Shaping a nanobody against a ribonuclease P protein

The nanobody covered a surface of the ribonuclease P protein component from Legionellales where strands bearing aromatic and aliphatic side chains met helical segments and lysine-rich loops. All structures and binding changes described here were computed, not observed in experiments.

Target sequence: MLDNYCFKRSSRLLNRPSFQAVFQAKKKRFGGCFVIYSQQNQLNHPRIGIILSKKQVRLACDRNRLRRIIRESFRHHRANLPNSDFVLVGLHRMQQLTSKEIVQCIEKQWQYFQKSCVNLP

Starting nanobody: DVQLVESGGGSVQAGGSLRLSCAASGRTSGDVFRAWFRQAPGKEREFVVAIFGDGDLTSYADSVKGRFTISVDNAKDTVYLQMNSLKPEDTAVYYCAADRVDERYEKVEQYWGLGTQVTVSS

In silico complex, binder last:
């Protein structure tokens, strides 16, 4: 519980140098309604950046709701994620799915990254 | 499929300016970013700048910060690179690149243009 409160602000935003490293990384995954990029960071915790453009998700209320859903899913998994920077880019299909379907896609990605962390020597 | 076509290259004296364009054709709804890279003779290709979304996030290499500005025209599906205060070390072939979703194969693919030459003489 204390770790969740401590990491919330520090978990939210990629700065420009960290974003450049994640962008240049070749680790990217198609998530059905989004693309997720990842790169190991030099911190003791993961971070997430969320990009939902007007081109992909037209209504601001939908973008805000989706950001909350994605952040909450990240928060629930962050203790078990590798120390990586993640950038999630929403695709047009995201506004065509229910919240339940979107959560399922996101949860599948977190489970993948958690298994990779556990399986490392 | 997707084609990226760079234009606007040329020769200029140090301190001058050029504006590069990268036009995309084909299916564009799956674009996740557009970027510029450059490669000088005998050197490895290096990152210059990237832009995500409608300009929501941009990232510049340190060597070009304050001199180069990226922008997007979504109506024309074109990305621009304004290059000011050019130096001889900016001489390179400039390449446009994009990551795009290929939904048929459920993957993200990276596409590259053929490049445009920029020459900055002292």
């Amino acid at each position: 519980m204390l770790d969740n409160y401590c990491f919330k602000r520090s978990s939210r935003l990629l700065n420009r140098p960290s974003f450049q490293a994640v962008f240049q990384a070749k680790k990217k995954r198609f998530g059905g309604c989004f693309v997720i990029y990842s790169q190991q960071n030099q911190l003791n915790h993961p971070r997430i950046g969320i990009i939902l453009s007007k081109k992909q998700v037209r209504l601001a209320c939908d973008r805000n709701r989706l950001r909350r859903i994605i952040r909450e899913s990240f928060r629930h998994h962050r203790a078990n994620l590798p120390n990586s920077d993640f950038v999630l880019v929403g695709l047009h299909r995201m506004q065509q799915l229910t919240s339940k379907e979107i959560v399922q896609c996101i949860e599948k990605q977190w489970q993948y990254f958690q298994k990779s962390c556990v399986n490392l020597p | 499929d997707v084609q990226l076509v760079e234009s606007g290259g040329g020769s200029v004296q140090a301190g001058g300016s050029l504006r590069l364009s990268c036009a995309a054709s084909g299916r564009t709804s799956g674009d996740v970013f557009r970027a510029w890279f450059r490669q000088a003779p005998g050197k490895e290709r290096e990152f210059v700048v990237a832009i995500f979304g409608d300009g929501d996030l941009t990232s510049y290499a340190d060597s070009v910060k304050g001199r180069f500005t990226i922008s997007v025209d979504n109506a024309k599906d074109t990305v621009y690179l304004q290059m000011n205060s050019l130096k001889p070390e900016d001489t390179a072939v400039y390449y446009c690149a994009a990551d795009r979703v290929d939904e048929r194969y459920e993957k993200v693919e990276q596409y590259w243009g053929l490049g445009t030459q920029v020459t900055v003489s002292s």

Residues are numbered sequentially along each chain, without an antibody numbering scheme. Each variant carried nanobody mutations made on the incumbent, the best design so far, and was compared with it.

With G53Y+K107R, recognition of the target was predicted to continue essentially unaltered. In CDR2, the glycine had grazed target S53, whereas the tyrosine lay against target K55. In CDR3, arginine kept the lysine's charge and its faint contact with target F30. The starting design remained the incumbent.

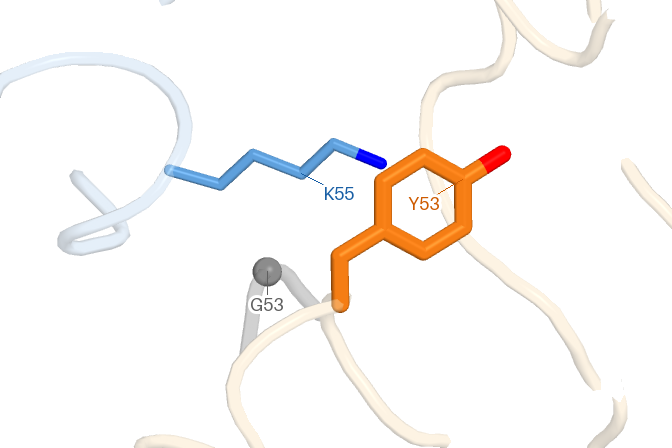
G53Y near target K55, with the old binder overlaid on the new pose, the old residue in gray, the new in orange and the target in blue. Each close-up shows one of several predicted models, with close polar atoms joined by dashes; a bond that most other predictions lack is treated as absent in the text.

For S59F+E103Y, the forecast was better binding. The CDR2 serine had only brushed target F19 and Q20, while phenylalanine settled against F19, F23 and I51, a hydrophobic cluster suited to an aromatic ring. In CDR3, tyrosine reached target F30, L91 and R93, where glutamate had made no lasting contact. Either mutation could have contributed, and both entered the incumbent.

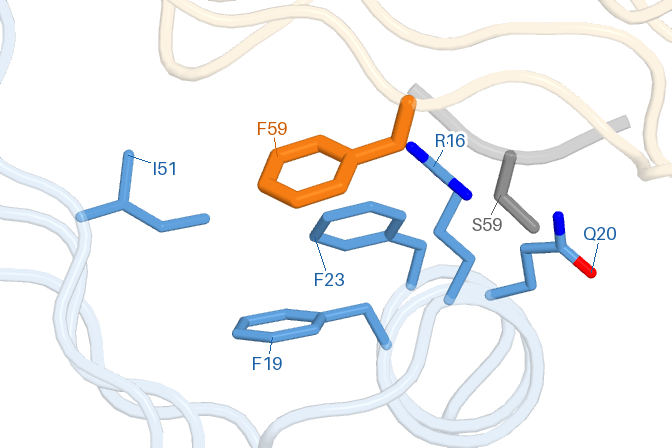
S59F with target R16, F19, Q20, F23 and I51.

Under F59N+D99S, predicted binding was impaired. The polar asparagine retained target F19 but lost F23 and I51. In CDR3, serine preserved the aspartate's hydrogen bond to target Y37 but gave up its salt bridge to K28. Both losses plausibly mattered, and the pair was discarded.

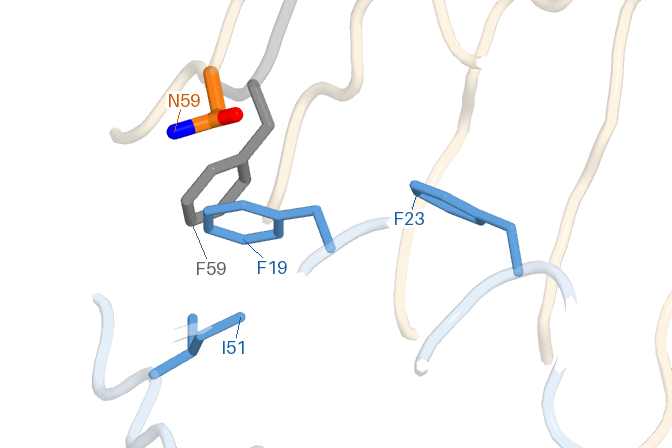
F59N with target F19, F23 and I51.

The computed verdict on V101F+V108L was strongly unfavorable. Phenylalanine met the same target residues as the CDR3 valine it replaced, F30 and L91. Leucine kept target K28 and V35 but lost F30, as did nanobody Y103. The larger side chains may have disturbed the loop's fit around that ring, and both valines stayed.

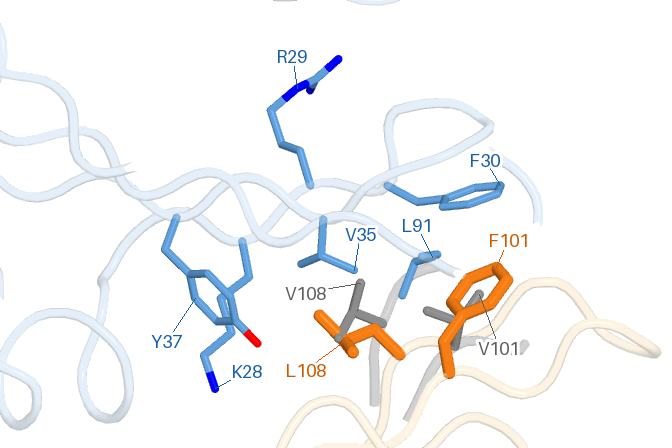
V101F+V108L with target K28, R29, F30, V35, Y37 and L91.

With Y103M, recognition was expected to stay about the same. Methionine held on to target F30 but relinquished L91 and R93, suggesting that those tyrosine contacts contributed little. The incumbent kept Y103.

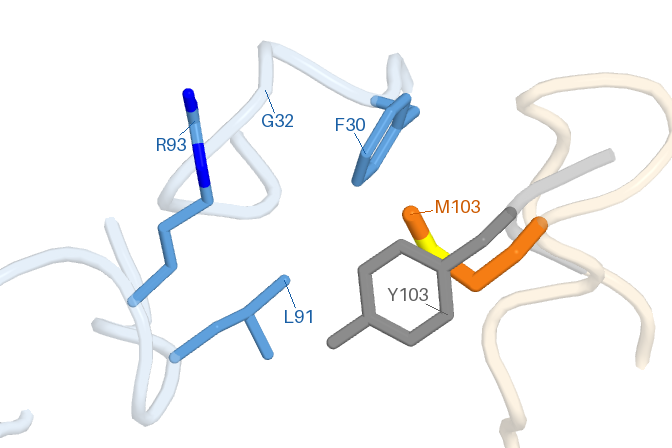
Y103M with target F30, G32, L91 and R93.

E106M likewise brought no likely change in modelled binding. Glutamate and methionine both rested on target F30 from CDR3, so removing the charge opened no new contact. The mutation was not retained.

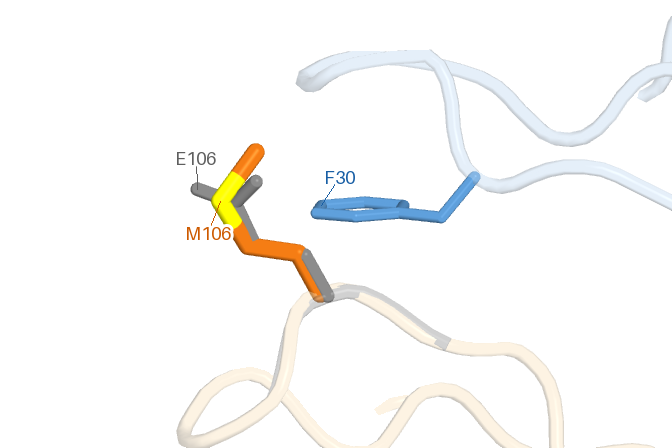
E106M with target F30.

Under V32F, predicted binding improved. The CDR1 valine had touched target Y37 and V89, and phenylalanine extended across V35 and L91 as well, probably filling this hydrophobic strand surface more completely. Elsewhere, nanobody F33 gained target F23, framework F37 met K26, and R45 formed a backbone hydrogen bond with Q24. Nanobody K65 also left the like-charged target R16, although D56 lost its packing on K54. This variant became the incumbent.

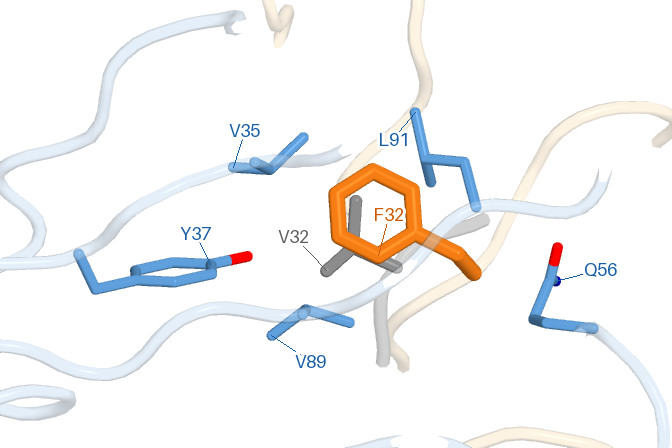
V32F with target V35, Y37, Q56, V89 and L91.

For V101K+K107Y, the predicted verdict was sharply negative. Lysine still lay against target F30 and L91, but brought a charge to a nonpolar site, a possible source of the penalty. Tyrosine at 107 skimmed F30 much as lysine had. Nanobody F32 also lost target V89, and framework A61 and D62 lost Q20. Neither mutation was kept.

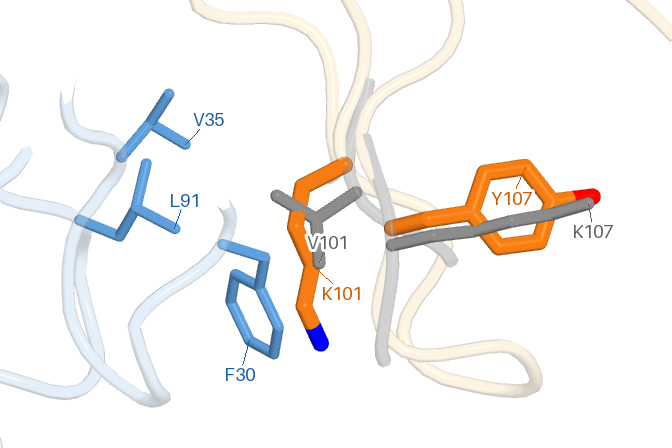
V101K+K107Y with target F30, V35 and L91.

With F32T+F52V, recognition was predicted to deteriorate greatly. Threonine retained target V35 and V89 and hydrogen-bonded to Y37, but lost the ring's packing on Y37 and L91. In CDR2, valine kept only I51 of the target residues F23, I51 and V89. Shrinking both rings probably left hydrophobic surface poorly covered, and framework contacts also slipped. The incumbent stood.

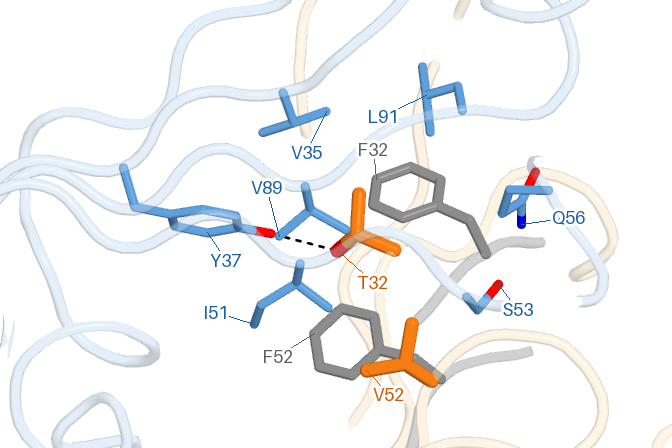
F32T+F52V with target V35, Y37, I51, S53, Q56, V89 and L91.

The forecast for E106V+V108I was little change. Valine replaced glutamate against target F30, while isoleucine, branched near the backbone like the original valine, preserved K28, F30 and V35 and added R29. Losses elsewhere, including nanobody Q110's hydrogen bond to target K28, may have offset any benefit. The pair was set aside.

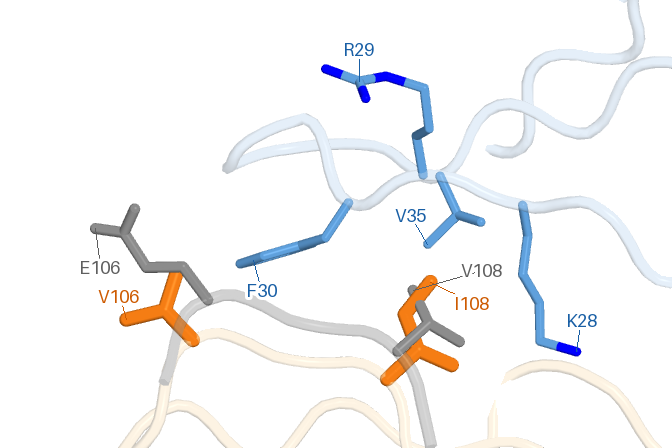
E106V+V108I with target K28, R29, F30 and V35.

Under D54Y, modelled binding weakened. Tyrosine still packed against target K55 but could not reproduce the CDR2 aspartate's salt bridge, a likely cost beside this basic loop. Nanobody F32 and F33 also lost target V89 and F23, respectively, and K65 again approached target R16. D54 stayed.

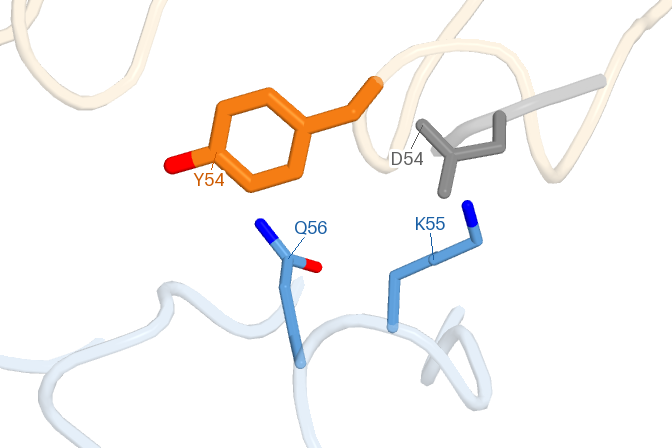
D54Y with target K55 and Q56.

For E106R, the computed verdict was neutral. Arginine lay on target F30 just as glutamate had, suggesting that this contact was indifferent even to charge reversal. The incumbent was unchanged.

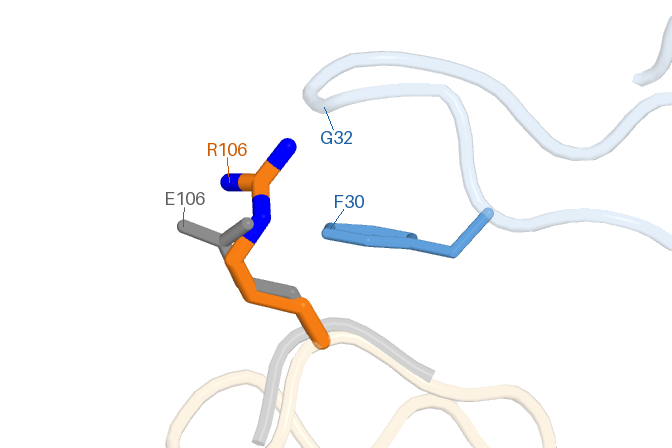
E106R with target F30 and G32.

With L57V, recognition was expected to hold steady. The shorter CDR2 side chain traded target S53 for I51. Nanobody D56 regained target K54 while Q110 lost its hydrogen bond to K28, exchanges that apparently balanced. L57 was retained.

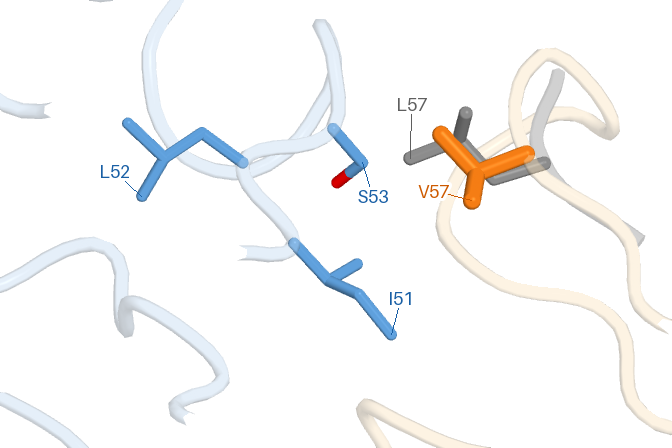
L57V with target I51, L52 and S53.

For G53Y+K107D, the prediction was much worse binding. Tyrosine made no stable contact where glycine had grazed target S53 and K55, and aspartate, like lysine, scarcely reached F30. These contacts did not explain the drop. The earlier tolerance of G53Y+K107R cast suspicion on the aspartate, but the incumbent had since changed, leaving the cause uncertain. Both mutations were dropped.

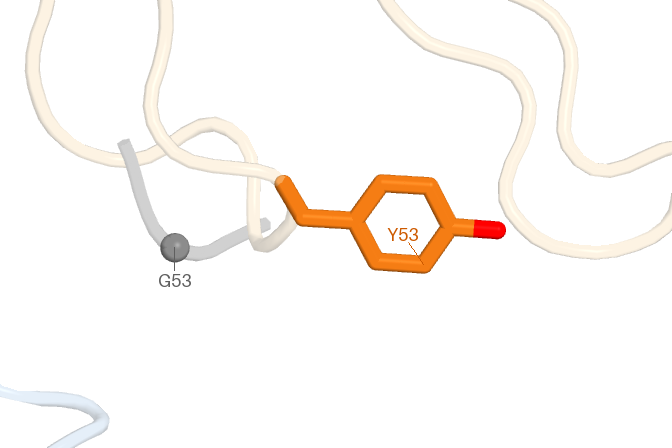
G53Y with the old binder overlaid on the new pose and no target residue near enough to be drawn.

Under D31I+Q110E, predicted binding improved. Neither residue at CDR1 position 31 held a steady target contact. At the end of CDR3, glutamate replaced a hydrogen bond to target K28 with packing and salt bridges to both K26 and K28. Charge complementarity was the likelier explanation, although an indirect effect of I31 could not be excluded. Both joined the incumbent.

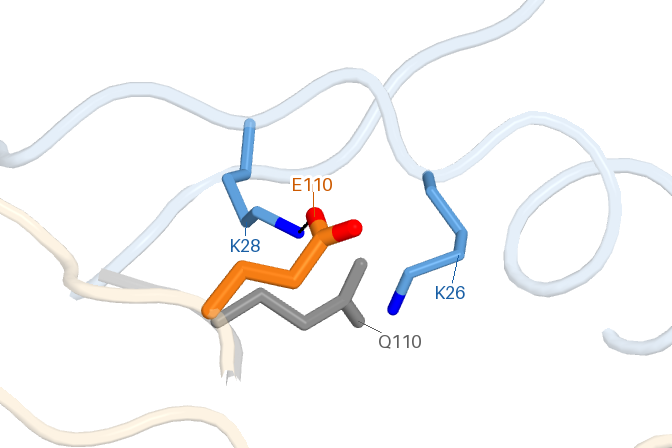
Q110E with target K26 and K28.

The modelled verdict on F33Y+Y103E was neutral. The CDR1 ring stayed on target F23 despite its added hydroxyl. Glutamate at 103 abandoned target F30 and L91 and only brushed R93. Together with Y103M, this suggested that F59 had supplied most of the earlier S59F+E103Y gain. The incumbent remained.

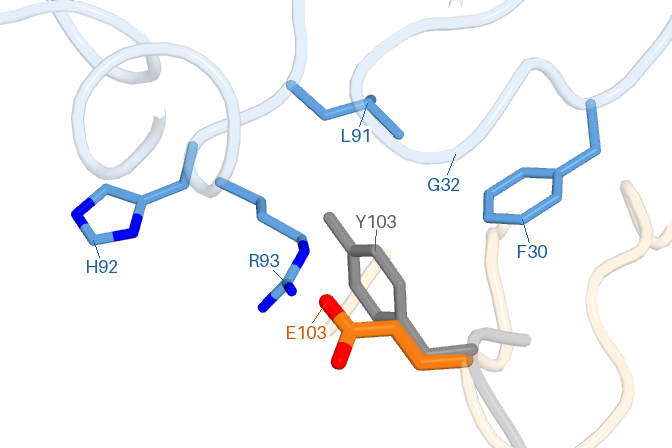
Y103E with target F30, G32, L91, H92 and R93.

The best design overall carried D31I+V32F+S59F+E103Y+Q110E. It was predicted to bind far better than the starting nanobody, with a confidently modelled interface.

Final nanobody: DVQLVESGGGSVQAGGSLRLSCAASGRTSGIFFRAWFRQAPGKEREFVVAIFGDGDLTFYADSVKGRFTISVDNAKDTVYLQMNSLKPEDTAVYYCAADRVDYRYEKVEEYWGLGTQVTVSS

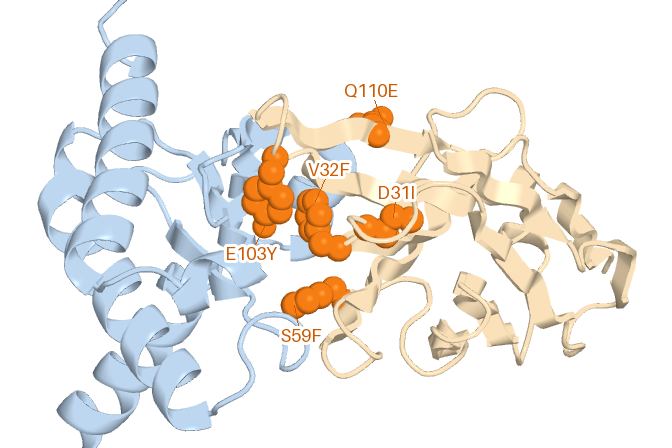
The final complex, with the target in pale blue, the nanobody in pale orange and side chains that differ from the start as orange spheres.

The predictions favored aromatic coverage of two adjoining hydrophobic patches. Nanobody F32, the only isolated improvement, covered target V35, Y37, V89 and L91, while nanobody F52 and F59 together covered target F19, F23 and I51. They also favored acidic side chains facing lysines: nanobody D99 and E110 toward target K26 and K28, and D54 toward K55. Around target F30, they preferred compact hydrophobic residues, valine at 101 and valine or isoleucine at 108, while nanobody positions 103 and 106 accepted varied chemistry.

The changes to avoid, mostly inferred from paired mutations, were shrinking the key aromatic rings, removing the acids that paired with lysines, placing bulk or charge at 101, and possibly introducing an acid at 107.